# Designing a nanobody against a four-helix bundle protein

The target is a four-helix bundle protein from Bacteria candidate phyla.

Target sequence: MLIKDFTDILAWQKAQSLAVSVITMLGKNDDITLKYEIIKAALSVPSAIAAGFERRSQGEFKEFLYLAKAKASEVRTLLLVAKDIQEIDQSTCDDLMSQVEDVSKLTYGFIKTFIDKDKKKKTTEAVA

Starting nanobody, numbered sequentially along the chain: EVQLVESGGGLVQAGGSLRLSCVASGIDVGKDIMAWYRQPPGNERDWVATIFRTDTGYADSVKGRFTVSRDNAKNTLYLQMNSLEPEDTATYYCWDVDNGIWGQGTLVTVSS

All structures and outcomes here are computed predictions, and none has been checked by experiment.

## 1. R53Y

R53, in the nanobody's CDR2, rests against target D102 and forms a salt bridge with it. What happens when it becomes tyrosine?

Predicted affinity is far lower than for the starting design, and no reliable binding pose emerges. Tyrosine has no positive charge, so the lost pairing with the target's acid is the likely cause.

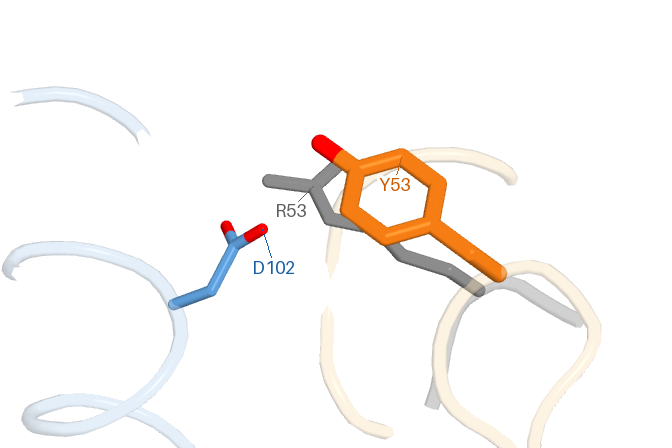
R53Y beside target D102, with the old side chain gray, the new one orange and the target residue blue. The close-ups each come from a single predicted structure, whose polar contacts are dashed; a bond that most other predictions lack is treated as absent in the text.

## 2. D55K

Binder D55, also in CDR2, lies against target K14 in a salt bridge. How does lysine fare here?

The variant is predicted to bind much more weakly and cannot be placed with confidence. Reversing the charge probably turns attraction to target K14 into repulsion.

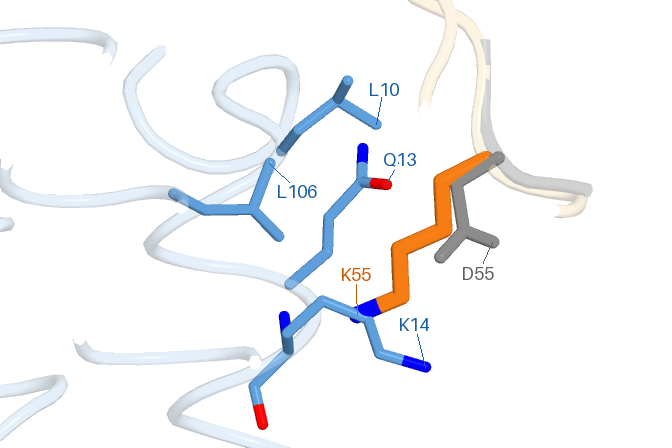
D55K laid onto the earlier pose, with target L10, Q13, K14 and L106.

## 3. D32N, F52Y, T56Q, V97F

Binder D32 grazes target K105, and binder T56 grazes target L10. Binder F52 sits against target D102, K105 and L106, while binder V97 touches target G109 and makes a backbone hydrogen bond to target K112. What do these four mutations do together?

They are predicted to be severely damaging, leaving the pose uncertain. Larger side chains at 52 and 97 may crowd the target helix, but no single mutation can be blamed.

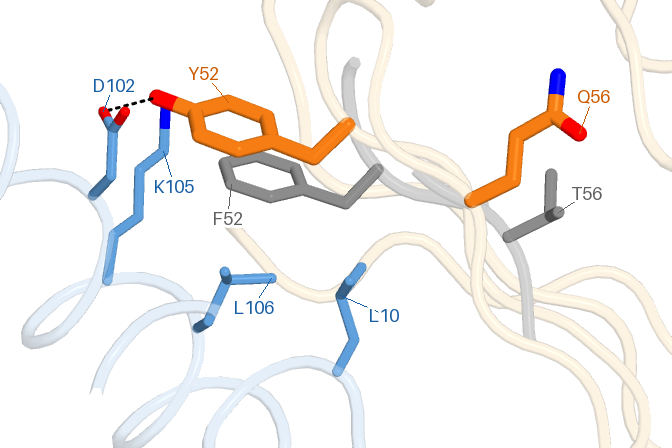
F52Y and T56Q with target L10, D102, K105 and L106.

## 4. R53Y, D55R, T56F, D98I

Binder R53, D55 and D98 form salt bridges with target D102, K14 and K105, respectively. Binder D98 also makes a backbone hydrogen bond to target K112, and binder T56 brushes target L10. What follows from replacing all four?

Predicted affinity is much lower, with no dependable pose. None of the replacements can keep those charge pairs, which plausibly explains the drop.

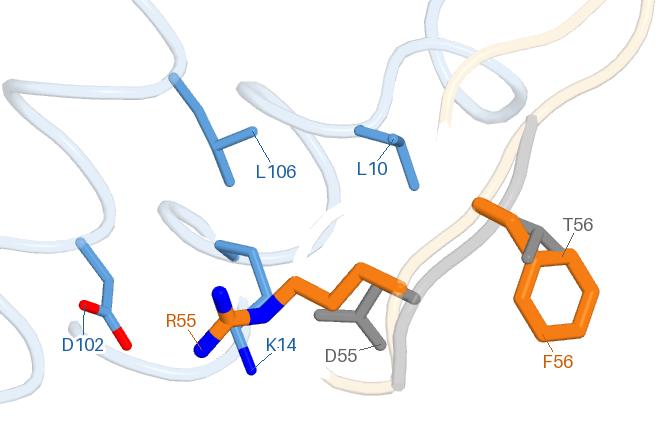
D55R and T56F laid onto the earlier pose, with target L10, K14, D102 and L106.

## 5. I33V

In CDR1, I33 nestles against target K105 and L106. Does shortening it by one carbon matter?

The mutation is predicted to be highly damaging, and the binding pose is unresolved. Valine has similar chemistry, so the fit may depend on isoleucine's extra reach.

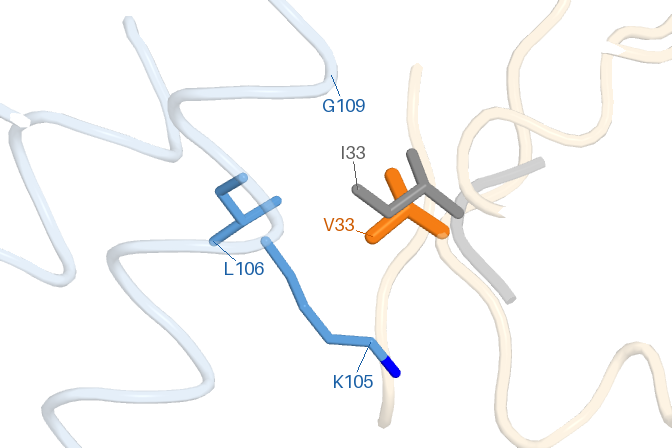
I33V with target K105, L106 and G109.

## 6. D98E

In CDR3, D98 pairs with target K105 and makes a backbone hydrogen bond to target K112. What does a longer acid do?

The variant is predicted to bind more weakly, and its placement is uncertain. Since the charge is unchanged, the position of the carboxylate probably matters too.

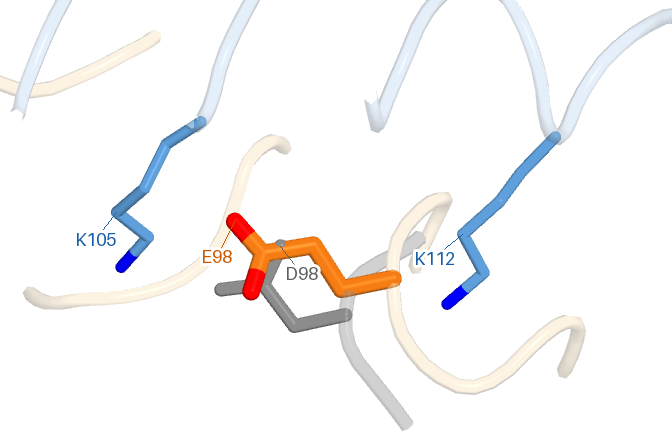
D98E with target K105 and K112.

## 7. G57I

G57 in CDR2 only skims target L10. What if it gains a branched hydrophobic side chain?

Isoleucine is predicted to be tolerated, with affinity about unchanged, and is not carried forward. The pose shifts and I57 meets target D8. That acid loses both its salt bridge with binder K63 and its unfavorable closeness to binder D60, so gains and losses may cancel.

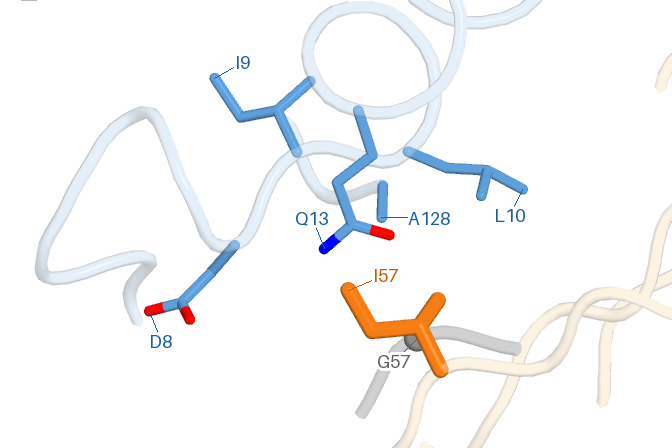
G57I with target D8, I9, L10, Q13 and A128.

## 8. R53Y, T56Q, D98W, G100E

Binder R53 pairs with target D102, and binder D98 engages target K105 and K112. Binder T56 grazes target L10, while binder G100 has no steady partner. How does this combination fare?

Predicted affinity is far lower, and no trustworthy pose is found. The removed salt bridges are likely contributors, and R53Y alone already produces a large predicted loss.

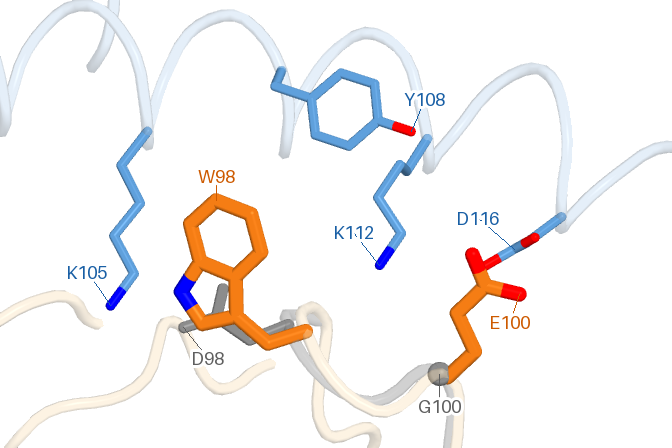
D98W and G100E laid onto the earlier pose, with target K105, Y108, K112 and D116.

## 9. G30S

G30 in CDR1 makes no lasting contact with the target. What does serine change?

Predicted affinity is higher, and this variant replaces the starting design as the current lead. S30 has no steady target contact either, so contacts do not explain the gain. Serine might restrict the loop's flexibility.

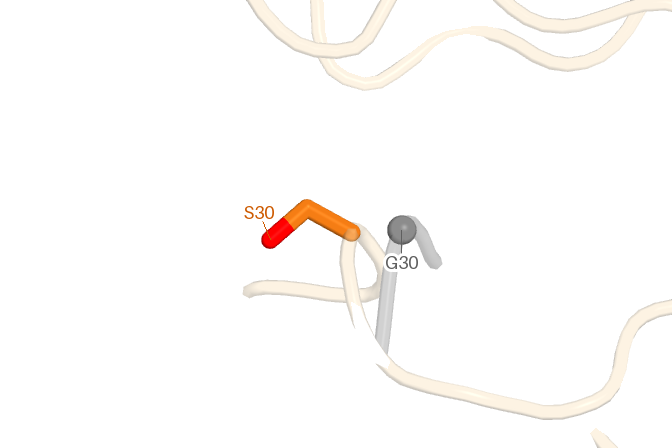
G30S, with no target residue close enough to be drawn.

## 10. I33A, D55L, W95L, D98F

Binder I33 touches target K105 and L106, and binder W95 lies against target T113 and D116. Binder D55 and D98 pair with target K14 and K105. What happens with nonpolar replacements at all four?

The variant is predicted to bind far more weakly than the current lead and has no reliable pose. Smaller packing residues and the loss of both acids could each contribute.

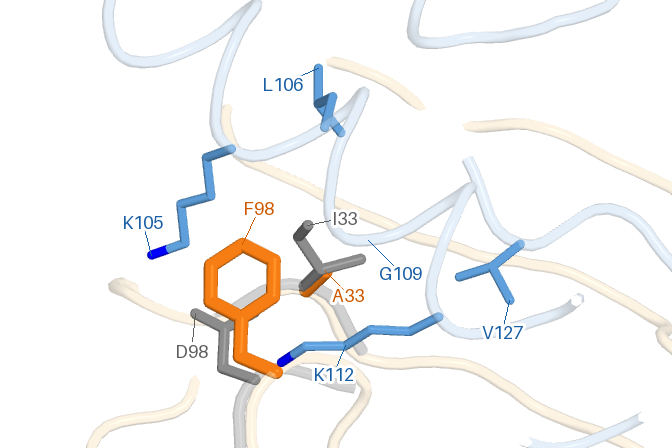
D98F and I33A laid onto the earlier pose, with target K105, L106, G109, K112 and V127.

## 11. T50Q

T50 in CDR2 rests on target L10. How does glutamine compare?

It is predicted to be strongly damaging, leaving the complex poorly defined. A longer polar side chain may fit badly where compact threonine meets the target's leucine.

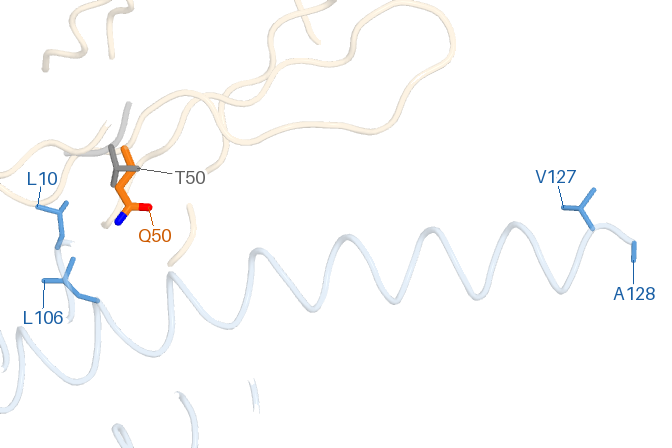
T50Q with target L10, L106, V127 and A128.

## 12. F52V

The ring of binder F52 spans target D102, K105 and L106. What does a smaller hydrophobic residue do?

Predicted affinity is lower. V52 still touches target D102 and L106 but misses K105. In the shifted pose, binder Y37, W47 and R53 gain contacts with target T113, L10 and S98, respectively. However, binder K31 and V97 lose their backbone hydrogen bonds to the target, and V97 leaves target G109. The ring may help hold the neighboring loops in register.

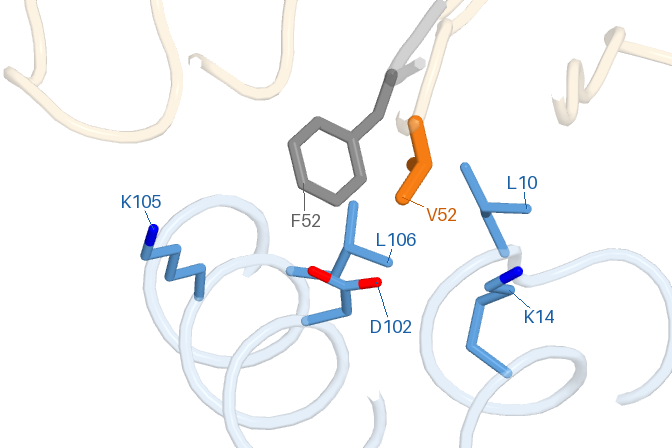
F52V with target L10, K14, D102, K105 and L106.

## 13. D32F, F52H, T56I, W95Y

Binder D32 and T56 lightly touch target K105 and L10, respectively. Binder F52 covers target D102, K105 and L106, and binder W95 meets target T113 and D116. What is the effect of changing them together?

Predicted affinity is much lower, without a clear pose. Smaller, more polar rings at 52 and 95 may pack less well, although the four effects cannot be separated.

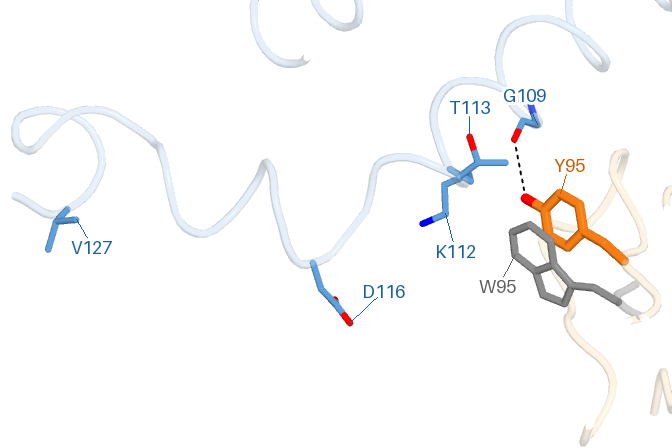
W95Y with target G109, K112, T113, D116 and V127.

## 14. W95R

W95, at the start of CDR3, leans on target T113 and D116. What happens when arginine takes its place?

The variant is predicted to bind much more tightly and becomes the current lead, retaining G30S. R95 hydrogen-bonds to the backbone of target K112 and lies against target K117.

As the pose shifts, the nanobody's framework gains contacts: Y37 hydrogen-bonds to the backbone of target T113, and W47 settles against target T113 and F114. Binder R45 also no longer sits near the like charge of target K120. Exchanging a rigid ring for a flexible hydrogen-bond donor probably allows this closer fit.

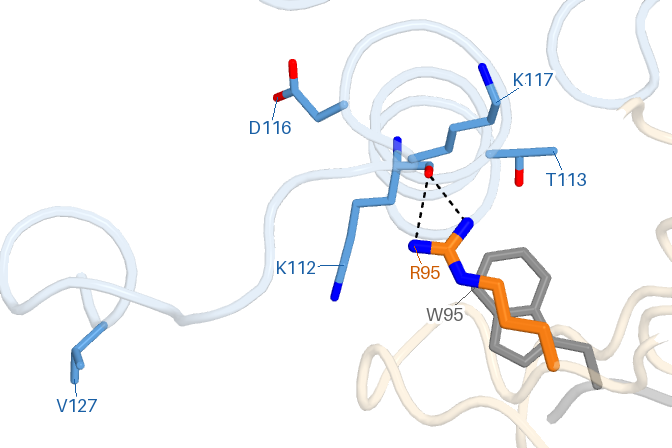
W95R with target K112, T113, D116, K117 and V127.

## 15. G57S

Binder G57 has only a glancing contact with target L10. How does a small polar side chain fare?

Serine is predicted to be very damaging. It just brushes target D8 and L10, yet the pose moves. Binder R95 gains a salt bridge with target D116, while the new framework contacts with target T113 and F114 disappear, which probably costs more. Bulk alone is a poor explanation, since the larger isoleucine is tolerated in the starting design.

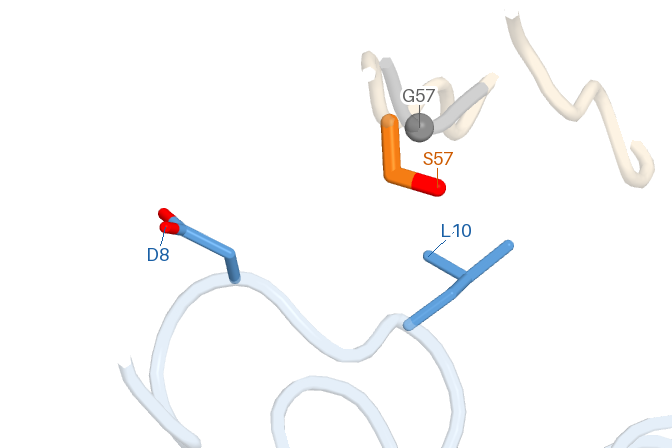
G57S with target D8 and L10.

## 16. V29I, T54S, A59L, G100S

Binder V29, T54 and G100 have no steady target contacts, and binder A59 scarcely reaches target M1 and L2. What comes of mutating these four?

The set is predicted to be advantageous, and all four join the current lead. Binder L59 rests against target L2, while binder S100 hydrogen-bonds to target K112 and touches target K121. Binder I29 and S54 still lack steady partners. The added contacts may explain the gain, but no mutation is tested alone.

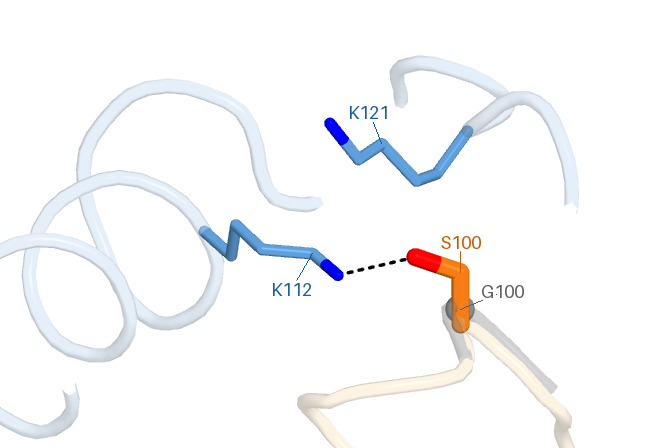
G100S with target K112 and K121.

## 17. S54D, T56S, L59A, R95W

Binder S54 has no steady partner, and binder T56 skims target L10. Binder L59 touches target L2, and binder R95 bonds to the backbone of target K112. What happens when the first two change and the last two revert?

Predicted affinity is far lower. Binder D54 and S56 add no contacts, and A59 loses target L2. Binder W95 lies against target K112 and T113, but the Y37 hydrogen bond and the W47 contacts with target T113 and F114 vanish. This mirrors variant 14, suggesting that R95W accounts for much of the loss.

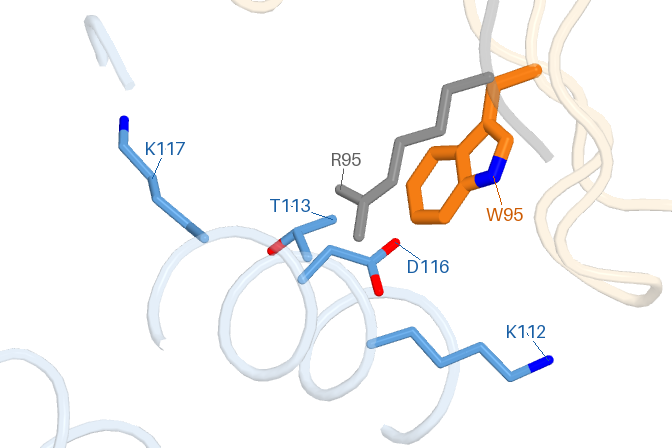
R95W with target K112, T113, D116 and K117.

## 18. F52S, R95K, D98E, N99D

Binder F52 sits against target D102, K105 and L106. In CDR3, R95 and D98 hydrogen-bond with target K112, N99 grazes it, and D98 also pairs with target K105. How does this set compare with the current lead?

It is predicted to bind much more weakly, with no dependable pose. Losing the ring at 52 and lengthening the acid at 98 are plausible causes, given variants 12 and 6. The effects of R95K and N99D remain unknown.

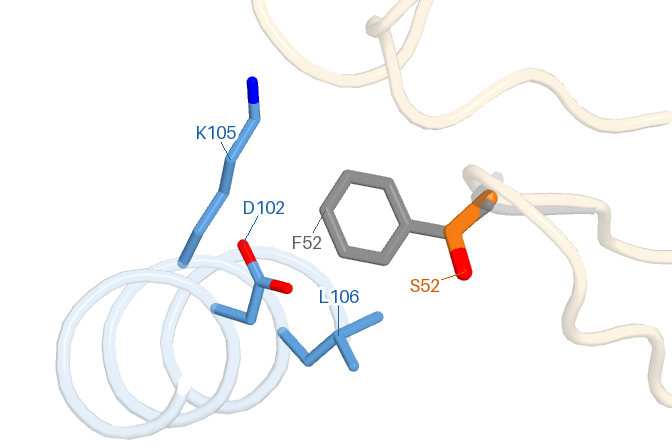
F52S laid onto the earlier pose, with target D102, K105 and L106.

## What the target wants from a binder

The best design overall is variant 16, carrying V29I, G30S, T54S, A59L, W95R and G100S. Its interface is confidently modelled, and its predicted affinity is far higher than at the start.

Final sequence: EVQLVESGGGLVQAGGSLRLSCVASGIDISKDIMAWYRQPPGNERDWVATIFRSDTGYLDSVKGRFTVSRDNAKNTLYLQMNSLEPEDTATYYCRDVDNSIWGQGTLVTVSS

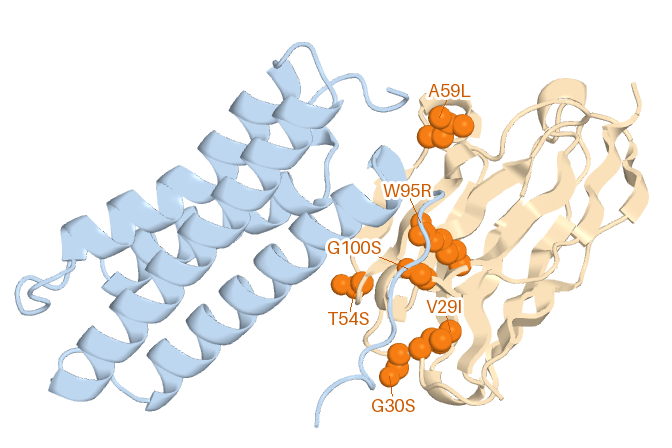
The whole final complex, with the target pale blue, the binder pale orange and side chains that differ from the start as orange spheres.

The predictions favor complementary charges: binder R53 facing target D102, binder D55 facing target K14, and the short acid of binder D98 facing target K105. They also favor closely fitted packing, with isoleucine at 33 and phenylalanine at 52 against target K105 and L106, and compact threonine at 50 against target L10.

Arginine at binder position 95 is preferred over tryptophan, apparently because it lets framework Y37 and W47 engage the patch at target T113 and F114. Serine at 30 helps without a steady contact. Leucine at 59 and serine at 100 extend the interface, though they are supported only as part of a group.

The predictions argue against removing or reversing the loop salt bridges, shrinking binder residues 33 or 52, and placing glutamine at 50 or serine at 57.